# Design review: a helical minibinder for a glutaredoxin domain

The target is a eukaryotic glutaredoxin domain-containing protein, and the sequence used may cover just one domain of it.

Target sequence: MALAKAKDLVANDPVCVFSKSYCPYCKQVKQLLQSLGVKFKAVELDQESDGGELQAALAEWTGQRTVPNVFIGGQHIGGCDSTVAKHKEGQLVPLLQQAKAL

Starting binder, 78 residues: QSVEQRILRVFRRIRRDFRRAGGRISLRAVRRFAARYSDDRLANPRLERLYERFMRAIDDDDPRAQDRAMLAIIRALQ

Predicted starting complex, target first:
Amino acid sequence: MALAKAKDLVANDPVCVFSKSYCPYCKQVKQLLQSLGVKFKAVELDQESDGGELQAALAEWTGQRTVPNVFIGGQHIGGCDSTVAKHKEGQLVPLLQQAKAL
Amino acid sequence: QSVEQRILRVFRRIRRDFRRAGGRISLRAVRRFAARYSDDRLANPRLERLYERFMRAIDDDDPRAQDRAMLAIIRALQ
Repeated sequence: MALAKAKDLVANDPVCVFSKSYCPYCKQVKQLLQSLGVKFKAVELDQESDGGELQAALAEWTGQRTVPNVFIGGQHIGGCDSTVAKHKEGQLVPLLQQAKAL
Repeated sequence: QSVEQRILRVFRRIRRDFRRAGGRISLRAVRRFAARYSDDRLANPRLERLYERFMRAIDDDDPRAQDRAMLAIIRALQ
């Protein structure tokens, strides 16, 4: 149920960010994506009734329990460090283009 | 005033209010912090690890762990 929901969210949105509203590193990722003109789905796990179950399912599925937990074109990108690093390396924009998020 | 000094003041206030409330964290105050301090000036690996511990303590609904995590953040910024 929670795993299927997480997979549906990732499959149905070109960019999906699992987030918590009290996490500044989640906001940093959102601000980066916004600066690039990207539409993204943000799922605020602390505000979802099933947020704890979703977070546990993401950990089981991807090996990453932490937020931000970023997916582009169905591909697991990682957290804030991974997303920022891909951008600095010139790899984030091509990934976003391949996912048709730009 | 440096961004670290501002963060220190915020966490001292959050922890003080938490303790006065009998160990109840104000998530609204934590969200306000996150909204204000989410730019590149927060790029500090040590602070990030300490904040992750704090978020985990919130997830676990563990007031003693929350207090310890806030104190660790405060000490790291002093």

The site centres on target Y22, C23, P24 and Y25, where a loop runs into a helix. Polar target residues surround it, including K20, K27, Q28, D46 and R65. The binder meets this surface with its second and third helices.

All structures and binding outcomes here are computed, and none is measured. Each step changes the parent, meaning the best binder so far.

## Step 1: N44I and E48I

Binder N44, in a loop, has no steady target contact. Binder E48, in helix 3, packs against target Y25, shares a backbone hydrogen bond with it and lies near the like-charged target D81. Following these changes, predicted binding is far worse. No reliable complex emerges, and neither change can be blamed alone.

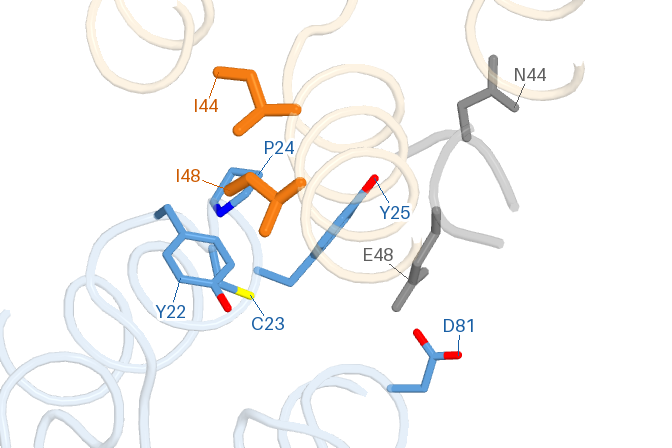
E48I and N44I are laid onto the parent's pose near target Y22, C23, P24, Y25 and D81, with old side chains gray, new ones orange and target residues blue. Throughout, dashed lines are the polar contacts of just the one model drawn; the text goes by what most predictions agree on, which may be fewer bonds.

## Step 2: L42M

Binder L42, in helix 2, rests on target P24 and Y25. Methionine makes the modelled binding worse. The variant's placement is uncertain, but leucine's branched shape may fit these rings better than a flexible chain does.

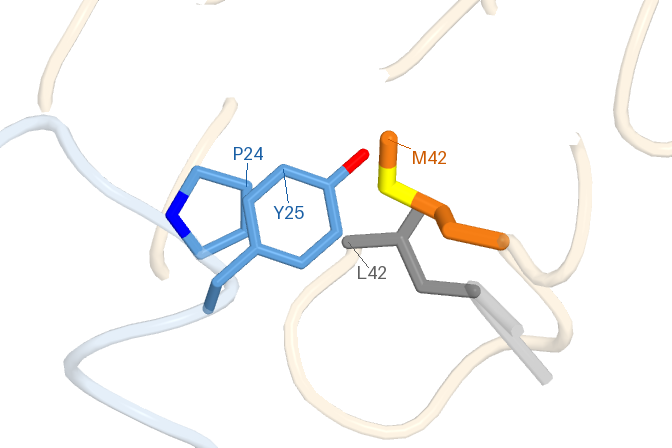
L42M is shown with target P24 and Y25.

## Step 3: L47F and E48M

Binder L47 only grazes target Y25, while E48 packs against it. This variant is predicted to bind about the same, so the parent stays. Both new residues pack against Y25, M48 also meets target D81, and binder L42 gains a backbone hydrogen bond to Y25. The contacts do not explain the lack of benefit.

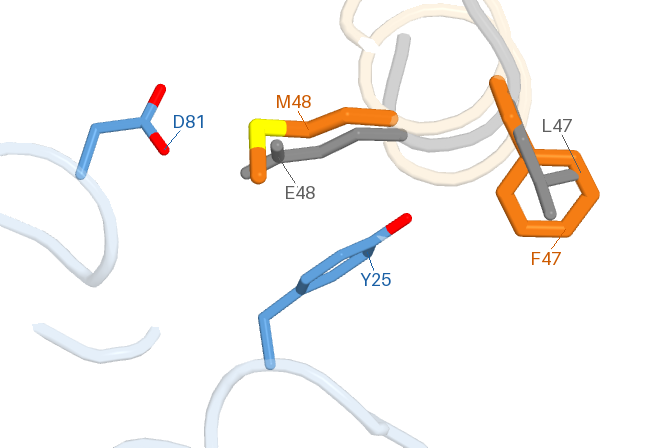
E48M and L47F are shown with target Y25 and D81.

## Step 4: R56W

Binder R56, in helix 3, sits near target R65, another positive charge. Against the parent, the variant is expected to bind more weakly. It has no dependable pose, so the cause is unclear, though tryptophan's bulk may outweigh any relief from repulsion.

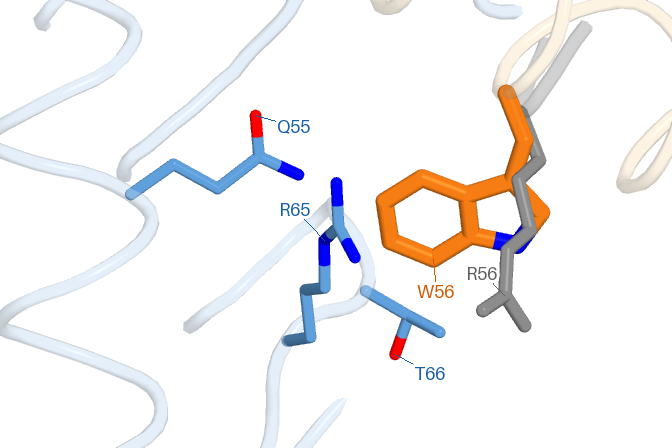
R56W is shown with target Q55, R65 and T66.

## Step 5: R31A

Binder R31, in helix 2, lies against target S21 and Y22. The computed consequence of alanine is a large loss of binding. No convincing complex forms, suggesting that the long side chain helps locate this helix.

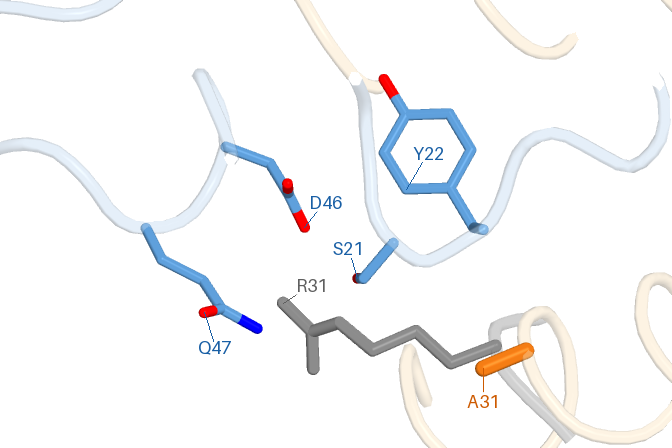
R31A is shown with target S21, Y22, D46 and Q47.

## Step 6: F33V and D59N

Binder F33 touches target P24, while binder D59 forms a salt bridge with target K20 and a hydrogen bond to Y22. After both changes, predicted binding is far worse. The pose is unresolved, and reduced packing, the lost charge or both could be responsible.

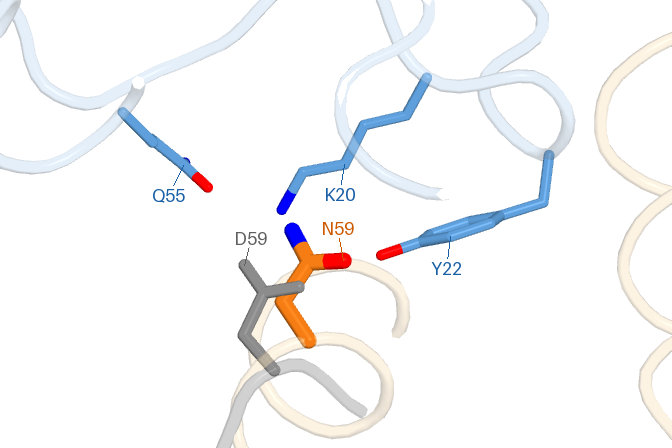
D59N is laid onto the parent's pose near target K20, Y22 and Q55.

## Step 7: E48D

Binder E48 contacts target Y25 close to D81. Shortening it to aspartate makes the modelled binding worse. There is no trustworthy pose, but aspartate plausibly keeps the unfavorable charge while offering the ring less surface.

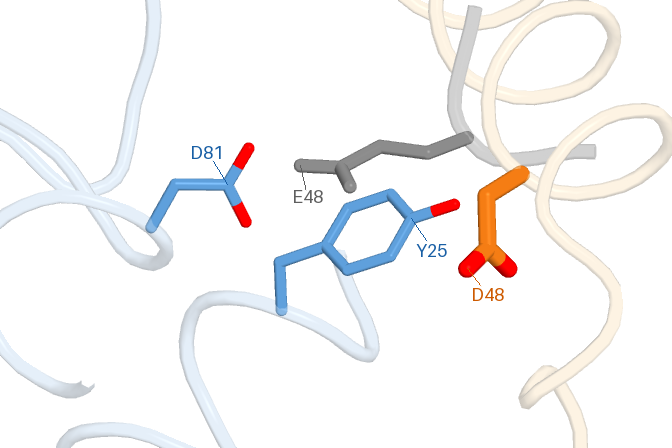
E48D is shown with target Y25 and D81.

## Step 8: R41L and L42I

Binder R41, in helix 2, makes no lasting contact, while L42 covers target P24 and Y25. This variant is predicted to bind better and becomes the parent.

L41 brushes P24, and I42 keeps P24 but leaves Y25. Binder A35 gains a backbone hydrogen bond to target K27, and binder E48 and E52 gain hydrogen bonds to Y25. Binder R31 loses its packing on target Y22, and binder A34 on C23 and P24. The interface appears to resettle, and neither change earns separate credit.

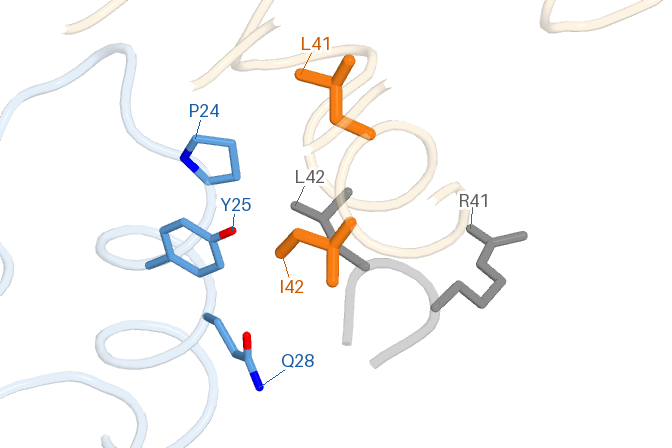
L42I and R41L are shown with target P24, Y25 and Q28.

## Step 9: S38L

Binder S38, in helix 2, sits against target P24. Compared with the new parent, the variant has weaker computed binding. Leucine still touches P24, and binder D39 gains a salt bridge with target K27. However, binder A35 loses its bond to K27 and binder I58 leaves target Y22, as though the added bulk displaces the helices.

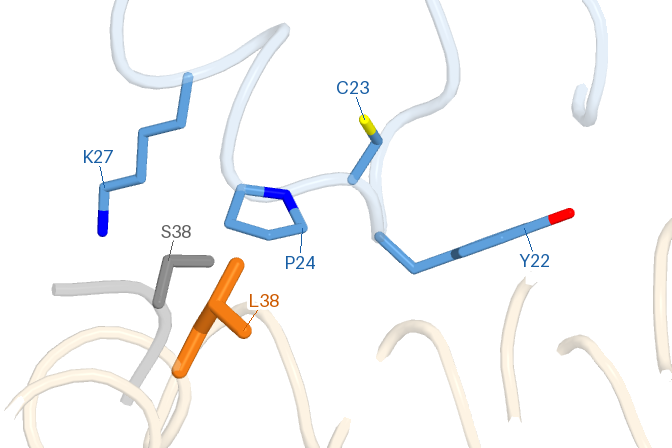
S38L is shown with target Y22, C23, P24 and K27.

## Step 10: E48M

Binder E48 packs against target Y25 and hydrogen-bonds to it. The predicted consequence of methionine is improved binding, and the change is carried forward.

M48 spans target P24 and Y25, binder L41 settles onto P24, and binder I42 reaches target Q28. Nonpolar coverage of the rings seems worth more than the hydrogen bond. Step 3 includes the same change without a gain, but with L47F and on another parent, so context probably matters.

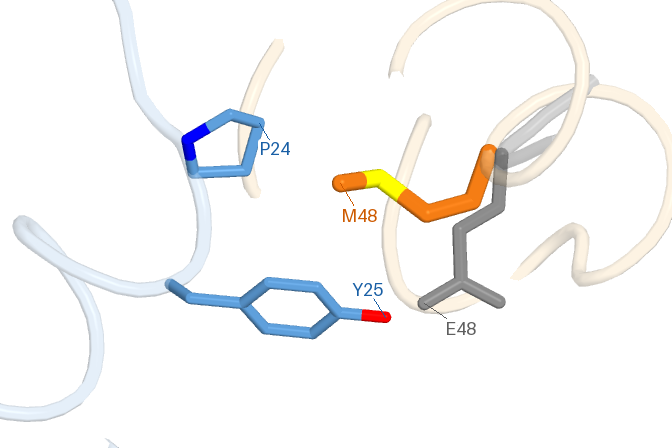
E48M is shown with target P24 and Y25.

## Step 11: L41K

Binder L41 now rests on target P24. With lysine there, the target is expected to be bound far less well. K41 scarcely reaches P24, and binder I42 leaves target Q28. Hydrogen bonds from binder R31 to target S21 and from binder A35 to target K27 also disappear. A charged chain is probably a poor partner for proline's nonpolar ring.

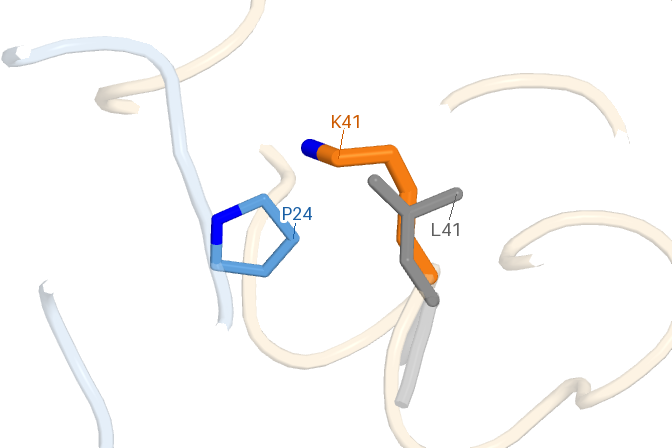
L41K is shown with target P24.

## Step 12: R31L

In this parent, binder R31 touches target S21 and Q47, hydrogen-bonds to S21 and the D46 backbone, and forms a salt bridge with D46. Leucine makes the predicted binding worse. It packs against target S21 and Y22 without the polar links, and binder E52 loses its bond to target Y25. Together with the alanine result, this suggests that both reach and polar chemistry count.

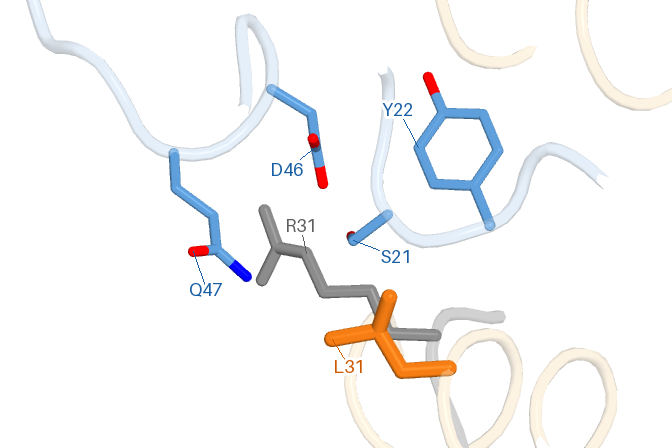
R31L is shown with target S21, Y22, D46 and Q47.

## Step 13: S38N and M55R

Binder S38 touches target P24, and binder M55, in helix 3, lies across target Y22, C23 and P24. This variant is modelled to bind far worse, and it cannot be placed reliably. Burying arginine's charge could be costly, but so could enlarging position 38.

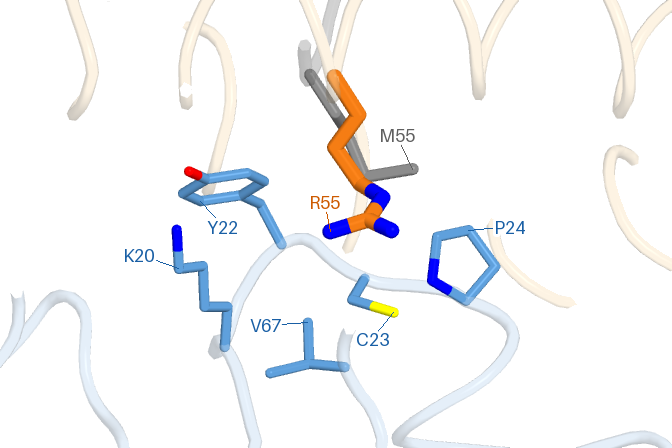
M55R is shown with target K20, Y22, C23, P24 and V67.

## Step 14: M55Y

Binder M55, covering target Y22 through P24, now changes alone. Relative to the parent, predicted binding is weaker. Tyrosine keeps Y22 and C23 but misses P24, and binder E52 loses its bond to target Y25. A rigid ring may follow this surface less closely than methionine does.

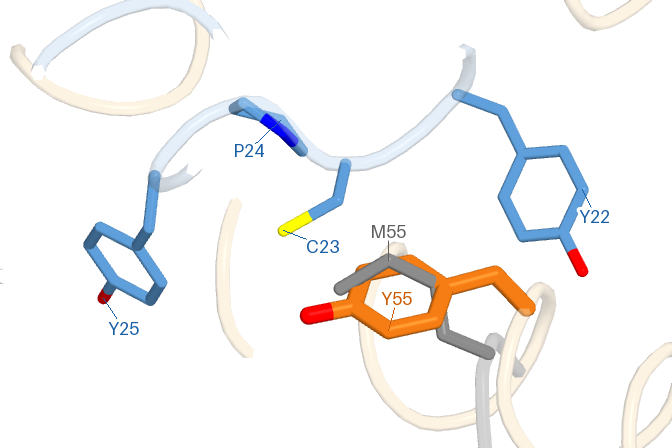
M55Y is shown with target Y22, C23, P24 and Y25.

## Step 15: L41V and E52Y

Binder L41 packs against target P24, and binder E52 hydrogen-bonds to target Y25. The computed effect of the pair is poorer binding.

V41 only skims P24, and Y52 trades the hydrogen bond for packing. Binder D39 gains polar links to target K27 and Q31, but binder R31 leaves target S21 and binder A35 loses its bond to K27. Valine's short reach or the loss of glutamate could each contribute.

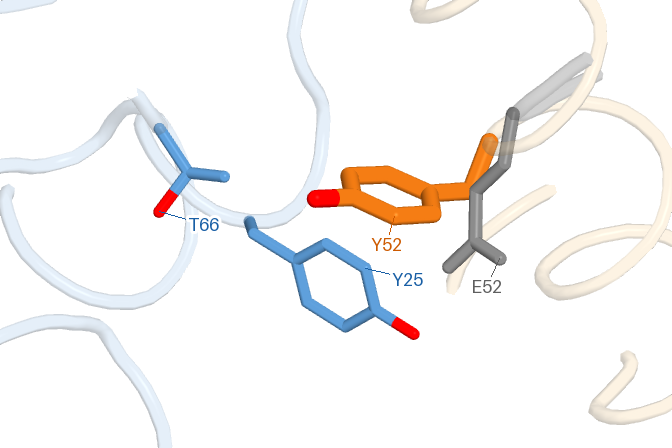
E52Y is shown with target Y25 and T66.

## Step 16: S38V

Binder S38 presents a small side chain to target P24. Following the change to valine, predicted binding is far worse. V38 touches target P24 and K27, yet the hydrogen bonds from binder R31 to target S21 and binder A35 to K27 are lost. As with leucine, crowding is a likely cause, perhaps aggravated by branching close to the backbone.

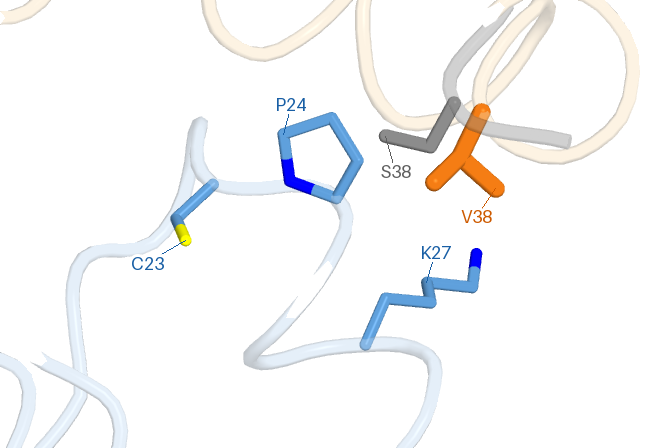
S38V is shown with target C23, P24 and K27.

## Step 17: I42L

Binder I42 contacts target P24 and Q28. Restoring leucine makes the modelled binding better, and the change is kept. L42 holds both contacts and adds target Y25, probably because its branch lies farther from the backbone. This hints that the gain in step 8 comes from R41L, although that change is never tested alone.

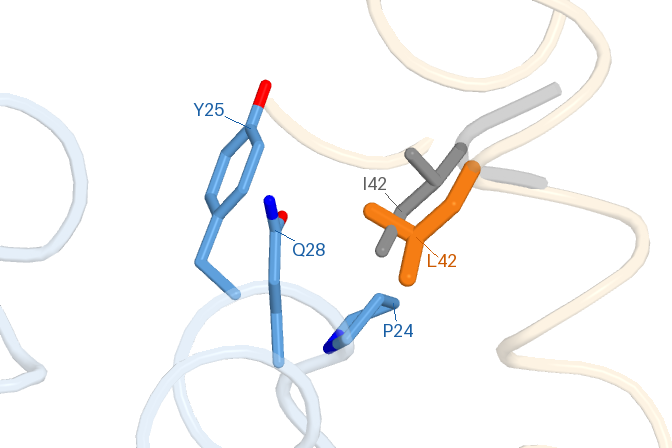
I42L is shown with target P24, Y25 and Q28.

## The resulting design

The best design comes from step 17 and differs from the start by R41L and E48M. It is predicted to bind far better than the start, with a confidently modelled interface.

Final sequence: QSVEQRILRVFRRIRRDFRRAGGRISLRAVRRFAARYSDDLLANPRLMRLYERFMRAIDDDDPRAQDRAMLAIIRALQ

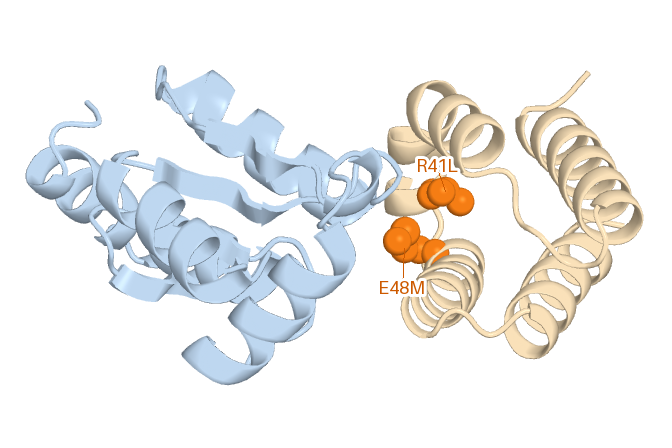
The whole final complex shows the target in pale blue and the binder in pale orange, with side chains that differ from the start as orange spheres.

## What this target wants from a binder

The predictions favor nonpolar coverage of target Y22 through Y25. Binder L41, L42 and M48 gather around P24, with the latter two also covering Y25. Binder V30, A34 and I58 meet Y22, flexible M55 spans Y22 through P24, and Y51 touches P24 while bonding to the Y22 backbone.

Around this core, the models favor complementary polar partners: binder R31 for target D46, binder D59 for target K20, binder D60 for target R65, and binder E52 for target Y25. Of these, only R31 is tested by single changes.

On the binder, the predictions favor keeping a small serine at 38 and leucine over isoleucine or methionine at 42. They argue against lysine at 41, an acid at 48, tyrosine at 55, tryptophan at 56, and alanine or leucine at 31.